# Interface edits to a minibinder against a Magnetococcus Ig-like protein

The target was a bacterial Ig-like domain-containing protein from Magnetococcus, or possibly one domain of it.

Target sequence: MSNCIDGTLGVNFTKRASRPDFQLGHTVRGNENTLWIYVLAAEAVATGSCTVNTTTYALTDAAGNHTAEAAFAAGEYGWVKQSAGLTV

Starting binder sequence: SMSEKEIEKIIEEAIKDMKTVKPKNAGAYLKILKANGVPKEGWRRLVERAPPEHKPELEKALKELE

Predicted complex (target, then binder):
Amino acid sequence: MSNCIDGTLGVNFTKRASRPDFQLGHTVRGNENTLWIYVLAAEAVATGSCTVNTTTYALTDAAGNHTAEAAFAAGEYGWVKQSAGLTV
Amino acid sequence: SMSEKEIEKIIEEAIKDMKTVKPKNAGAYLKILKANGVPKEGWRRLVERAPPEHKPELEKALKELE
Repeated sequence: MSNCIDGTLGVNFTKRASRPDFQLGHTVRGNENTLWIYVLAAEAVATGSCTVNTTTYALTDAAGNHTAEAAFAAGEYGWVKQSAGLTV
Repeated sequence: SMSEKEIEKIIEEAIKDMKTVKPKNAGAYLKILKANGVPKEGWRRLVERAPPEHKPELEKALKELE
């Protein structure tokens, strides 16, 4: 296992899938007190800063309060990391 | 089960995203509605209310999801 960012639950945070492995909006805690949220990409999203719509859990490539640790194609599910000090 | 108010809010947010993100293929927004638990009637509502430039891709996606 070369890229597991698993803290408490054994979740592979770089996995992308065309079918959901989890409910949208599901959150888990990772290593180093990180928080991760399950999202669905509305467009291709590069690694780096990204935005989660907190109503739909659509992920977009616009710089925002989350980080994609691996790229998404449009229509892929996966995890993004919430910034420290996340405001709800 | 999802209330009509929740369904309407999700549809409105998806339409807002289409206008701001201006996606190359808006069909992903139907998958987003489905993933949020919106019923098929809500998918059709999204397609009807979407900006005109996105309707062709949404209609195609609707047929694939139904």

All structures and effects on binding here are computed predictions, presumably reasonable but not measured.

## Step 1: A35D

Ala35, in the binder's second helix, rested against target Leu24 and Tyr77. Replacing it with aspartate gave a large predicted loss, so the starting design remained the current lead. Asp35 kept both contacts and added a hydrogen bond to Tyr77, which probably could not repay the cost of partly burying a charge.

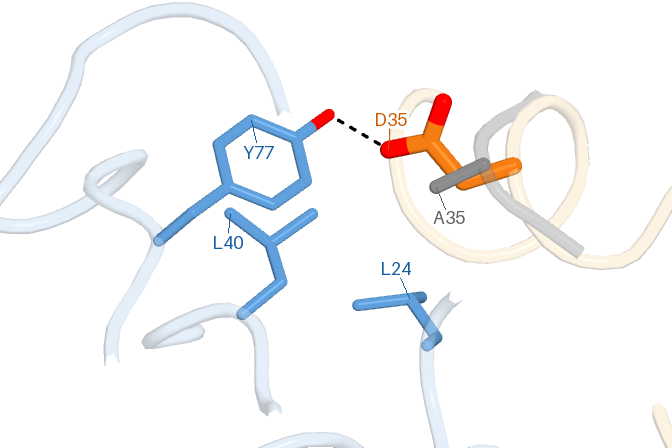
A35D, with the old side chain in gray, the new one in orange, and target Leu24, Leu40 and Tyr77 in blue. Dashes in these pictures mark polar contacts in a single prediction; some don't hold up in repeat predictions, and the text doesn't count them.

## Step 2: N36R

Binder Asn36 lay against target Thr56 and hydrogen-bonded to its backbone. Arginine here was expected to hurt badly. It bonded to the backbone of target Thr55 instead and touched Tyr57, while neighboring binder residues lost contacts with target Leu40, Ala42 and Tyr77. The longer side chain may have unseated the helix.

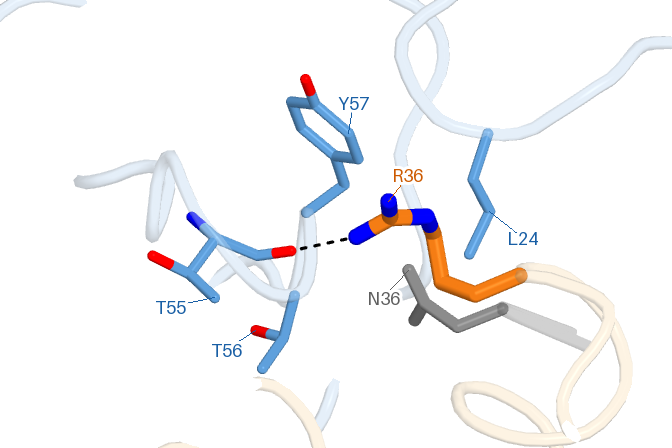
N36R beside target Leu24, Thr55, Thr56 and Tyr57.

## Step 3: K34L

Lys34, in the binder's second helix, had no consistent contact with the target. The leucine variant was inferior to the current lead by the score. Leu34 found no partner either, so the contacts did not explain the loss.

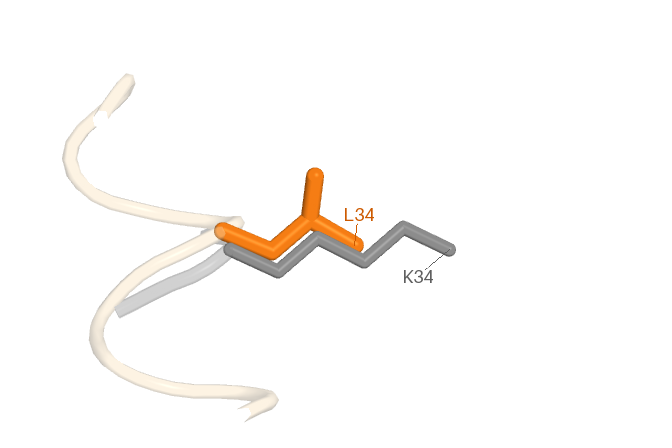
K34L, with no target residue near enough to show.

## Step 4: K31L + I32A

Binder Lys31 touched target Leu40 and Tyr77 and hydrogen-bonded to the backbones of Ser18 and Gly75, while binder Ile32 covered target Leu40, Ala42 and Ala58. Changing them to leucine and alanine was predicted to diminish binding sharply. The binder could no longer be placed reliably. Lost hydrogen bonds, lost nonpolar bulk or both could have been responsible.

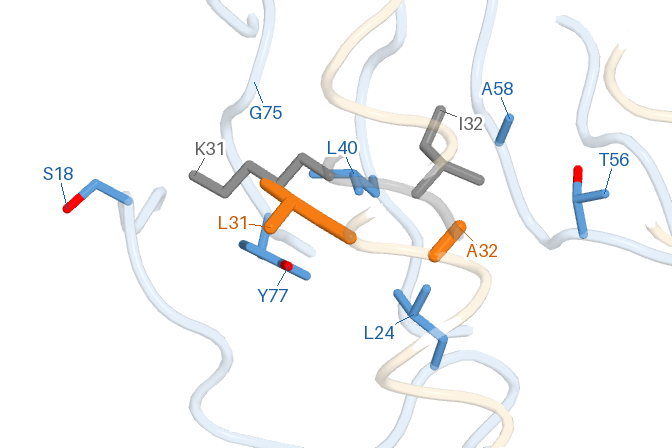
K31L + I32A among target Ser18, Leu40, Ala58, Gly75 and Tyr77.

## Step 5: I32M

Binder Ile32, over target Leu40, Ala42 and Ala58, was next changed alone, to methionine. A large predicted loss followed, and no dependable binding arrangement emerged. Since methionine is also nonpolar, the result suggested that shape mattered here.

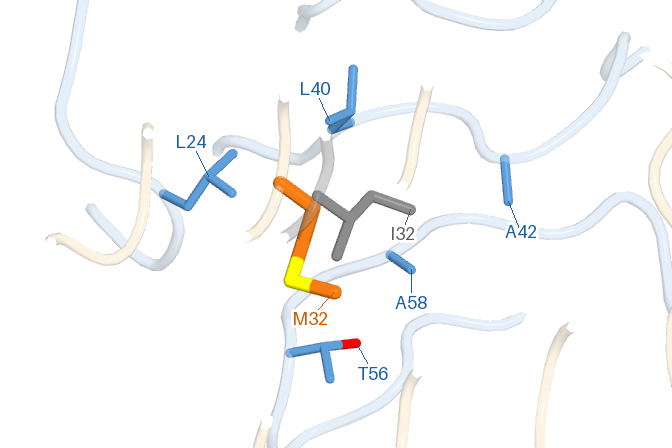
I32M near target Leu40, Ala42 and Ala58.

## Step 6: I32E

Glutamate replaced the same binder isoleucine on that nonpolar patch. This design was far inferior by the score, and its position on the target was uncertain. A long, charged side chain plausibly suited neither the space nor its chemistry.

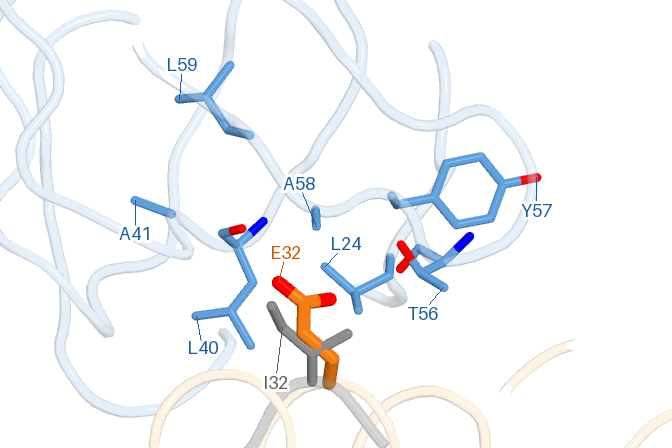
I32E with target Leu40, Thr56 and Ala58.

## Step 7: I10Q + I32D

Ile10, in the binder's first helix, grazed target Thr55 and Thr56 and became glutamine, while binder Ile32, on the nonpolar patch, became aspartate. The pair was expected to hurt. Gln10 touched Thr56 and bonded to the Thr55 backbone, Asp32 met target Leu40 and Thr56, and binder Asn36 lost its packing against Thr56. The loss was milder than with I32E, perhaps owing to the shorter acid or the new hydrogen bond.

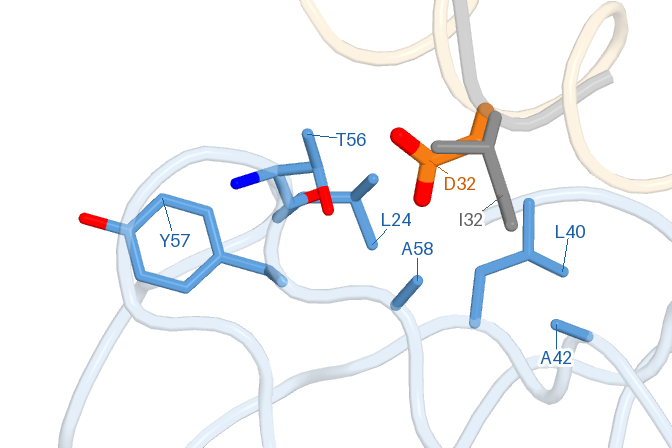
I32D facing target Leu40, Ala42, Thr56 and Ala58.

## Step 8: I32L

Leucine, an isomer, took the place of binder Ile32 against target Leu40, Ala42 and Ala58. The edit was predicted to diminish binding. Leu32 kept Leu40 and Ala58 but traded Ala42 for Thr56, and binder Val21 reached target Glu43. Isoleucine's branch close to the backbone probably fitted this surface better.

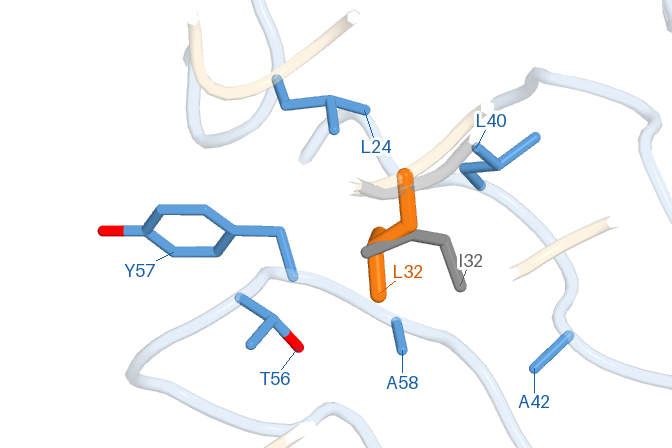
I32L against target Leu40, Ala42, Thr56 and Ala58.

## Step 9: I32Y

Tyrosine brought an aromatic ring to where binder Ile32 met target Leu40, Ala42 and Ala58. The predicted loss was severe. No trustworthy placement was found, possibly because the ring was too bulky to fit between helix and target.

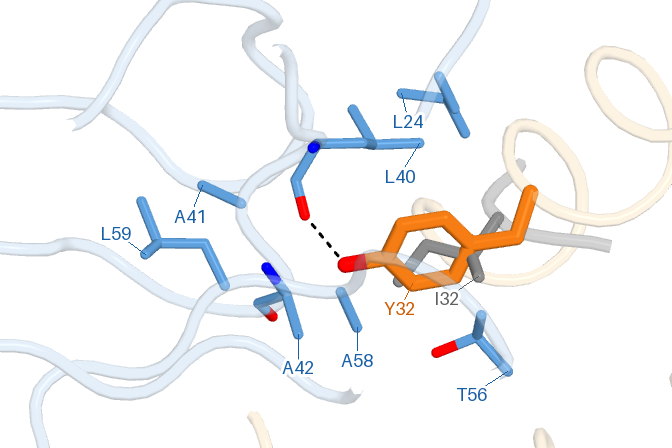
I32Y alongside target Leu40, Ala42, Thr56 and Ala58.

## Step 10: A28P + K31G

Binder Ala28, touching target Ala42, became proline, and binder Lys31, engaging target Ser18, Leu40, Gly75 and Tyr77, became glycine. Together they were expected to hurt greatly. Pro28 added target Ala74 and Gly75, but Gly31 only skimmed Leu40 and Tyr77, and binder Asp17 lost its hydrogen bond to target Asn53. Both new residues can disturb a helix, and neither could be blamed alone.

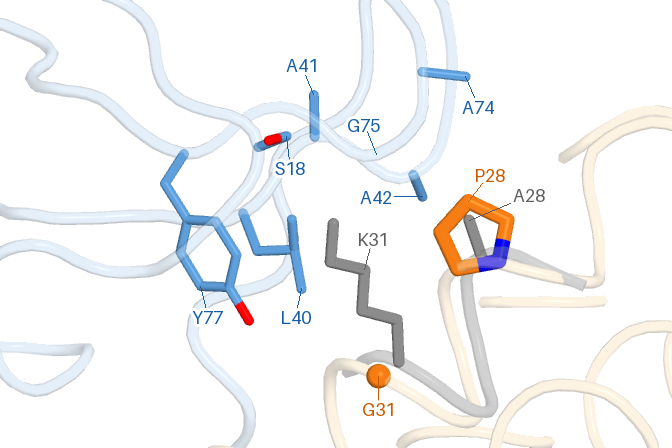
A28P + K31G near target Leu40, Ala42, Ala74, Gly75 and Tyr77.

## Step 11: N36D

Binder Asn36, hydrogen-bonded to the backbone of target Thr56, became the similarly shaped aspartate. By the score, the variant was far inferior to the current lead, still the starting design. Asp36 touched Thr56 but lost the bond. The site probably needed a short hydrogen-bond donor, as charged aspartate cannot donate and arginine had bonded elsewhere.

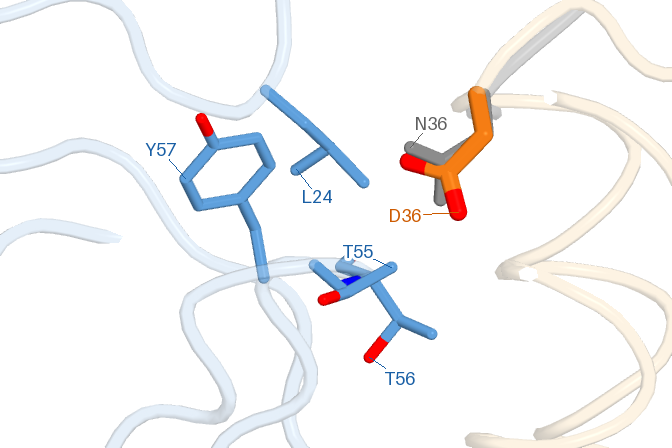
N36D next to target Thr55, Thr56 and Tyr57.

## Step 12: G27Y

Gly27, early in the binder's second helix, made no lasting target contact. Tyrosine there was predicted to boost binding, and this design became the current lead. Tyr27 hydrogen-bonded to the backbone of target Ala74. Binder Val21 shifted from target Thr60 to Glu43, and binder Ile32 from target Ala42 to Thr56. The new bond may have helped, as may removing a flexible glycine from the helix.

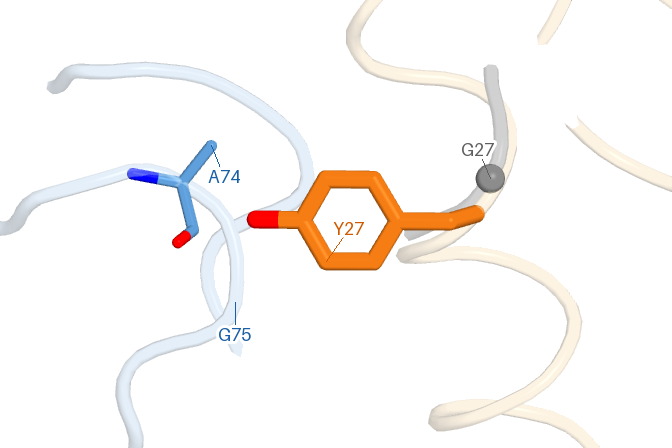
G27Y beside target Ala74 and Gly75.

## Step 13: E13N

Glu13, in the binder's first helix, hydrogen-bonded to target Asn53 and leaned on Thr55. Asparagine left predicted binding about unchanged and was not kept. It made the same contacts, suggesting that the charge was dispensable.

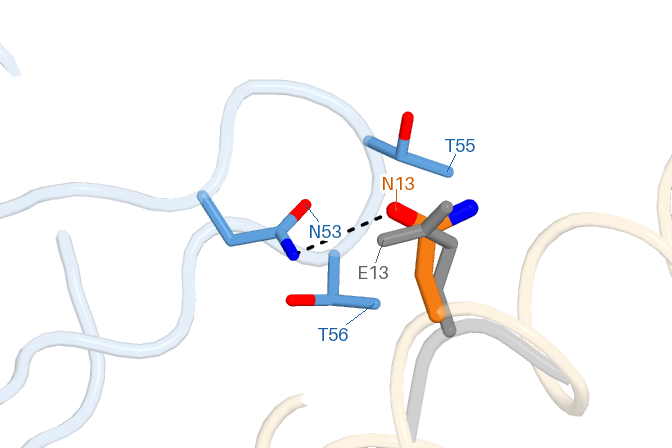
E13N with target Asn53, Thr55 and Thr56.

## Step 14: A28I

Binder Ala28, resting on target Ala42, was enlarged to isoleucine. The result was a predicted gain, and the edit joined G27Y in the current lead. Ile28 spread across target Leu40, Ala42, Ala74 and Gly75. Binder Tyr27 and Lys31 lost their hydrogen bonds to the target backbone, so broader nonpolar packing apparently outweighed them.

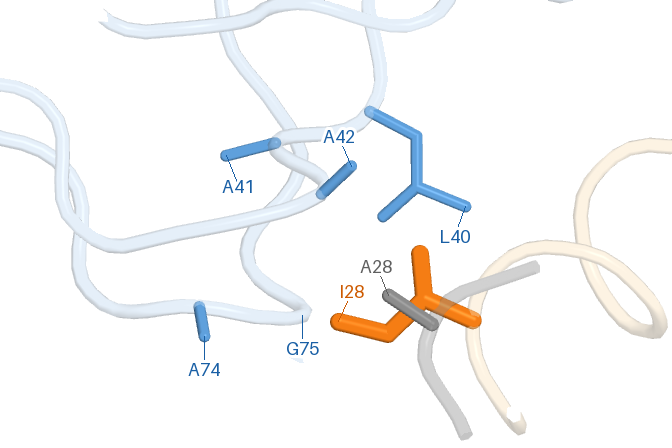
A28I among target Leu40, Ala41, Ala42, Ala74 and Gly75.

## Step 15: E66Q

Glu66, the binder's last residue, had no regular target partner and became glutamine. The designs were about level by the score, and the current lead stood. Gln66 also stayed clear of the target, which likely explained the indifference.

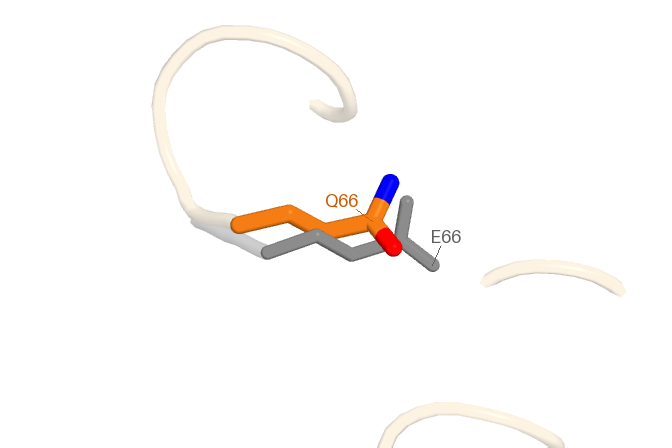
E66Q, with no target residue within drawing range.

## Step 16: I10L + I28K

Binder Ile10, brushing target Thr55 and Thr56, became leucine, and binder Ile28, covering target Leu40, Ala42, Ala74 and Gly75, became lysine. Binding was predicted to diminish steeply, and both edits were dropped. Leu10 settled against the threonines, but Lys28 lost Leu40, although binder Lys31 regained that contact and its bond to Gly75. A charge on the nonpolar patch was a plausible cause, though neither edit was tested alone.

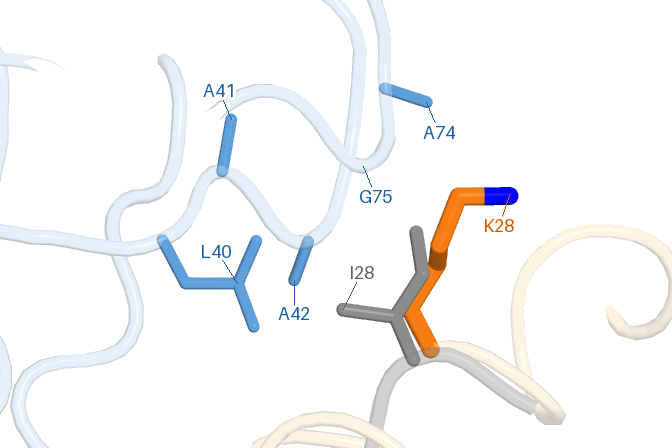
I28K facing target Leu40, Ala42, Ala74 and Gly75.

## Step 17: Y29F + K31L

Binder Tyr29, on target Ala42, became phenylalanine, and binder Lys31, by now resting only on target Tyr77, became leucine. The pair was expected to help and entered the current lead. Phe29 kept Ala42, Leu31 lightly brushed target Leu40 and Tyr77, and binder Lys9 left target Thr55. These contacts did not explain the gain. Shedding polar groups with no bond to the target may have eased burial, but the edits could not be credited separately.

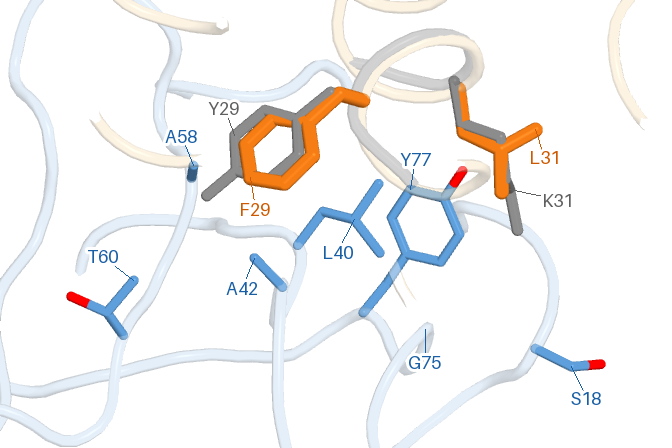
Y29F + K31L near target Leu40, Ala42 and Tyr77.

## The final design: G27Y + A28I + Y29F + K31L

The design from step 17 was the best overall, far superior to the start by the score, with a confidently modelled interface.

Final binder sequence: SMSEKEIEKIIEEAIKDMKTVKPKNAYIFLLILKANGVPKEGWRRLVERAPPEHKPELEKALKELE

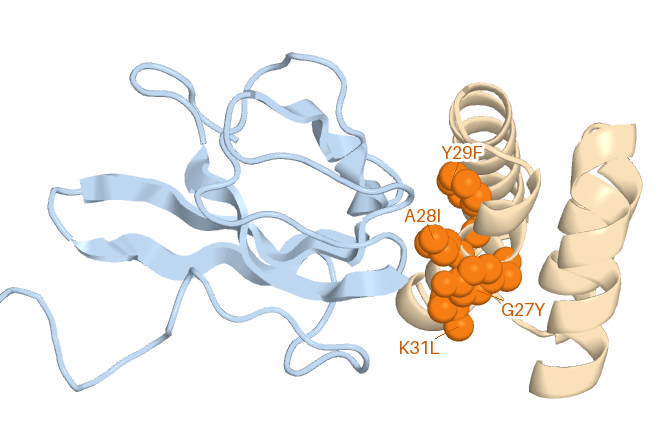
The final complex, with the target in pale blue, the binder in pale orange and the changed side chains as orange spheres.

The predictions favored branched, nonpolar side chains over target Leu40, Ala42 and Ala58, supplied by binder Ile28 and Ile32. Position 28 benefited from growing from alanine to isoleucine, whereas every design that replaced Ile32 lost ground, even with leucine. Around this core, binder Phe29 met target Ala42, binder Val21 met target Ala42 and Glu43, and the binder's small Ala35 sat against target Leu24.

The favored polar contacts ran from binder Asn36, a short donor, to the backbone of target Thr56, and from binder Glu13 and Asp17 to target Asn53, with a neutral amide serving about as well at 13. Tyrosine was preferred to glycine at binder position 27, and Leu31 was favored in the company of Phe29 and both isoleucines. The predictions argued against charges at binder positions 32, 35 and 36, and against leucine at 34. Less certainly, since these came in paired edits, they also disfavored lysine or proline at 28 and glycine at 31.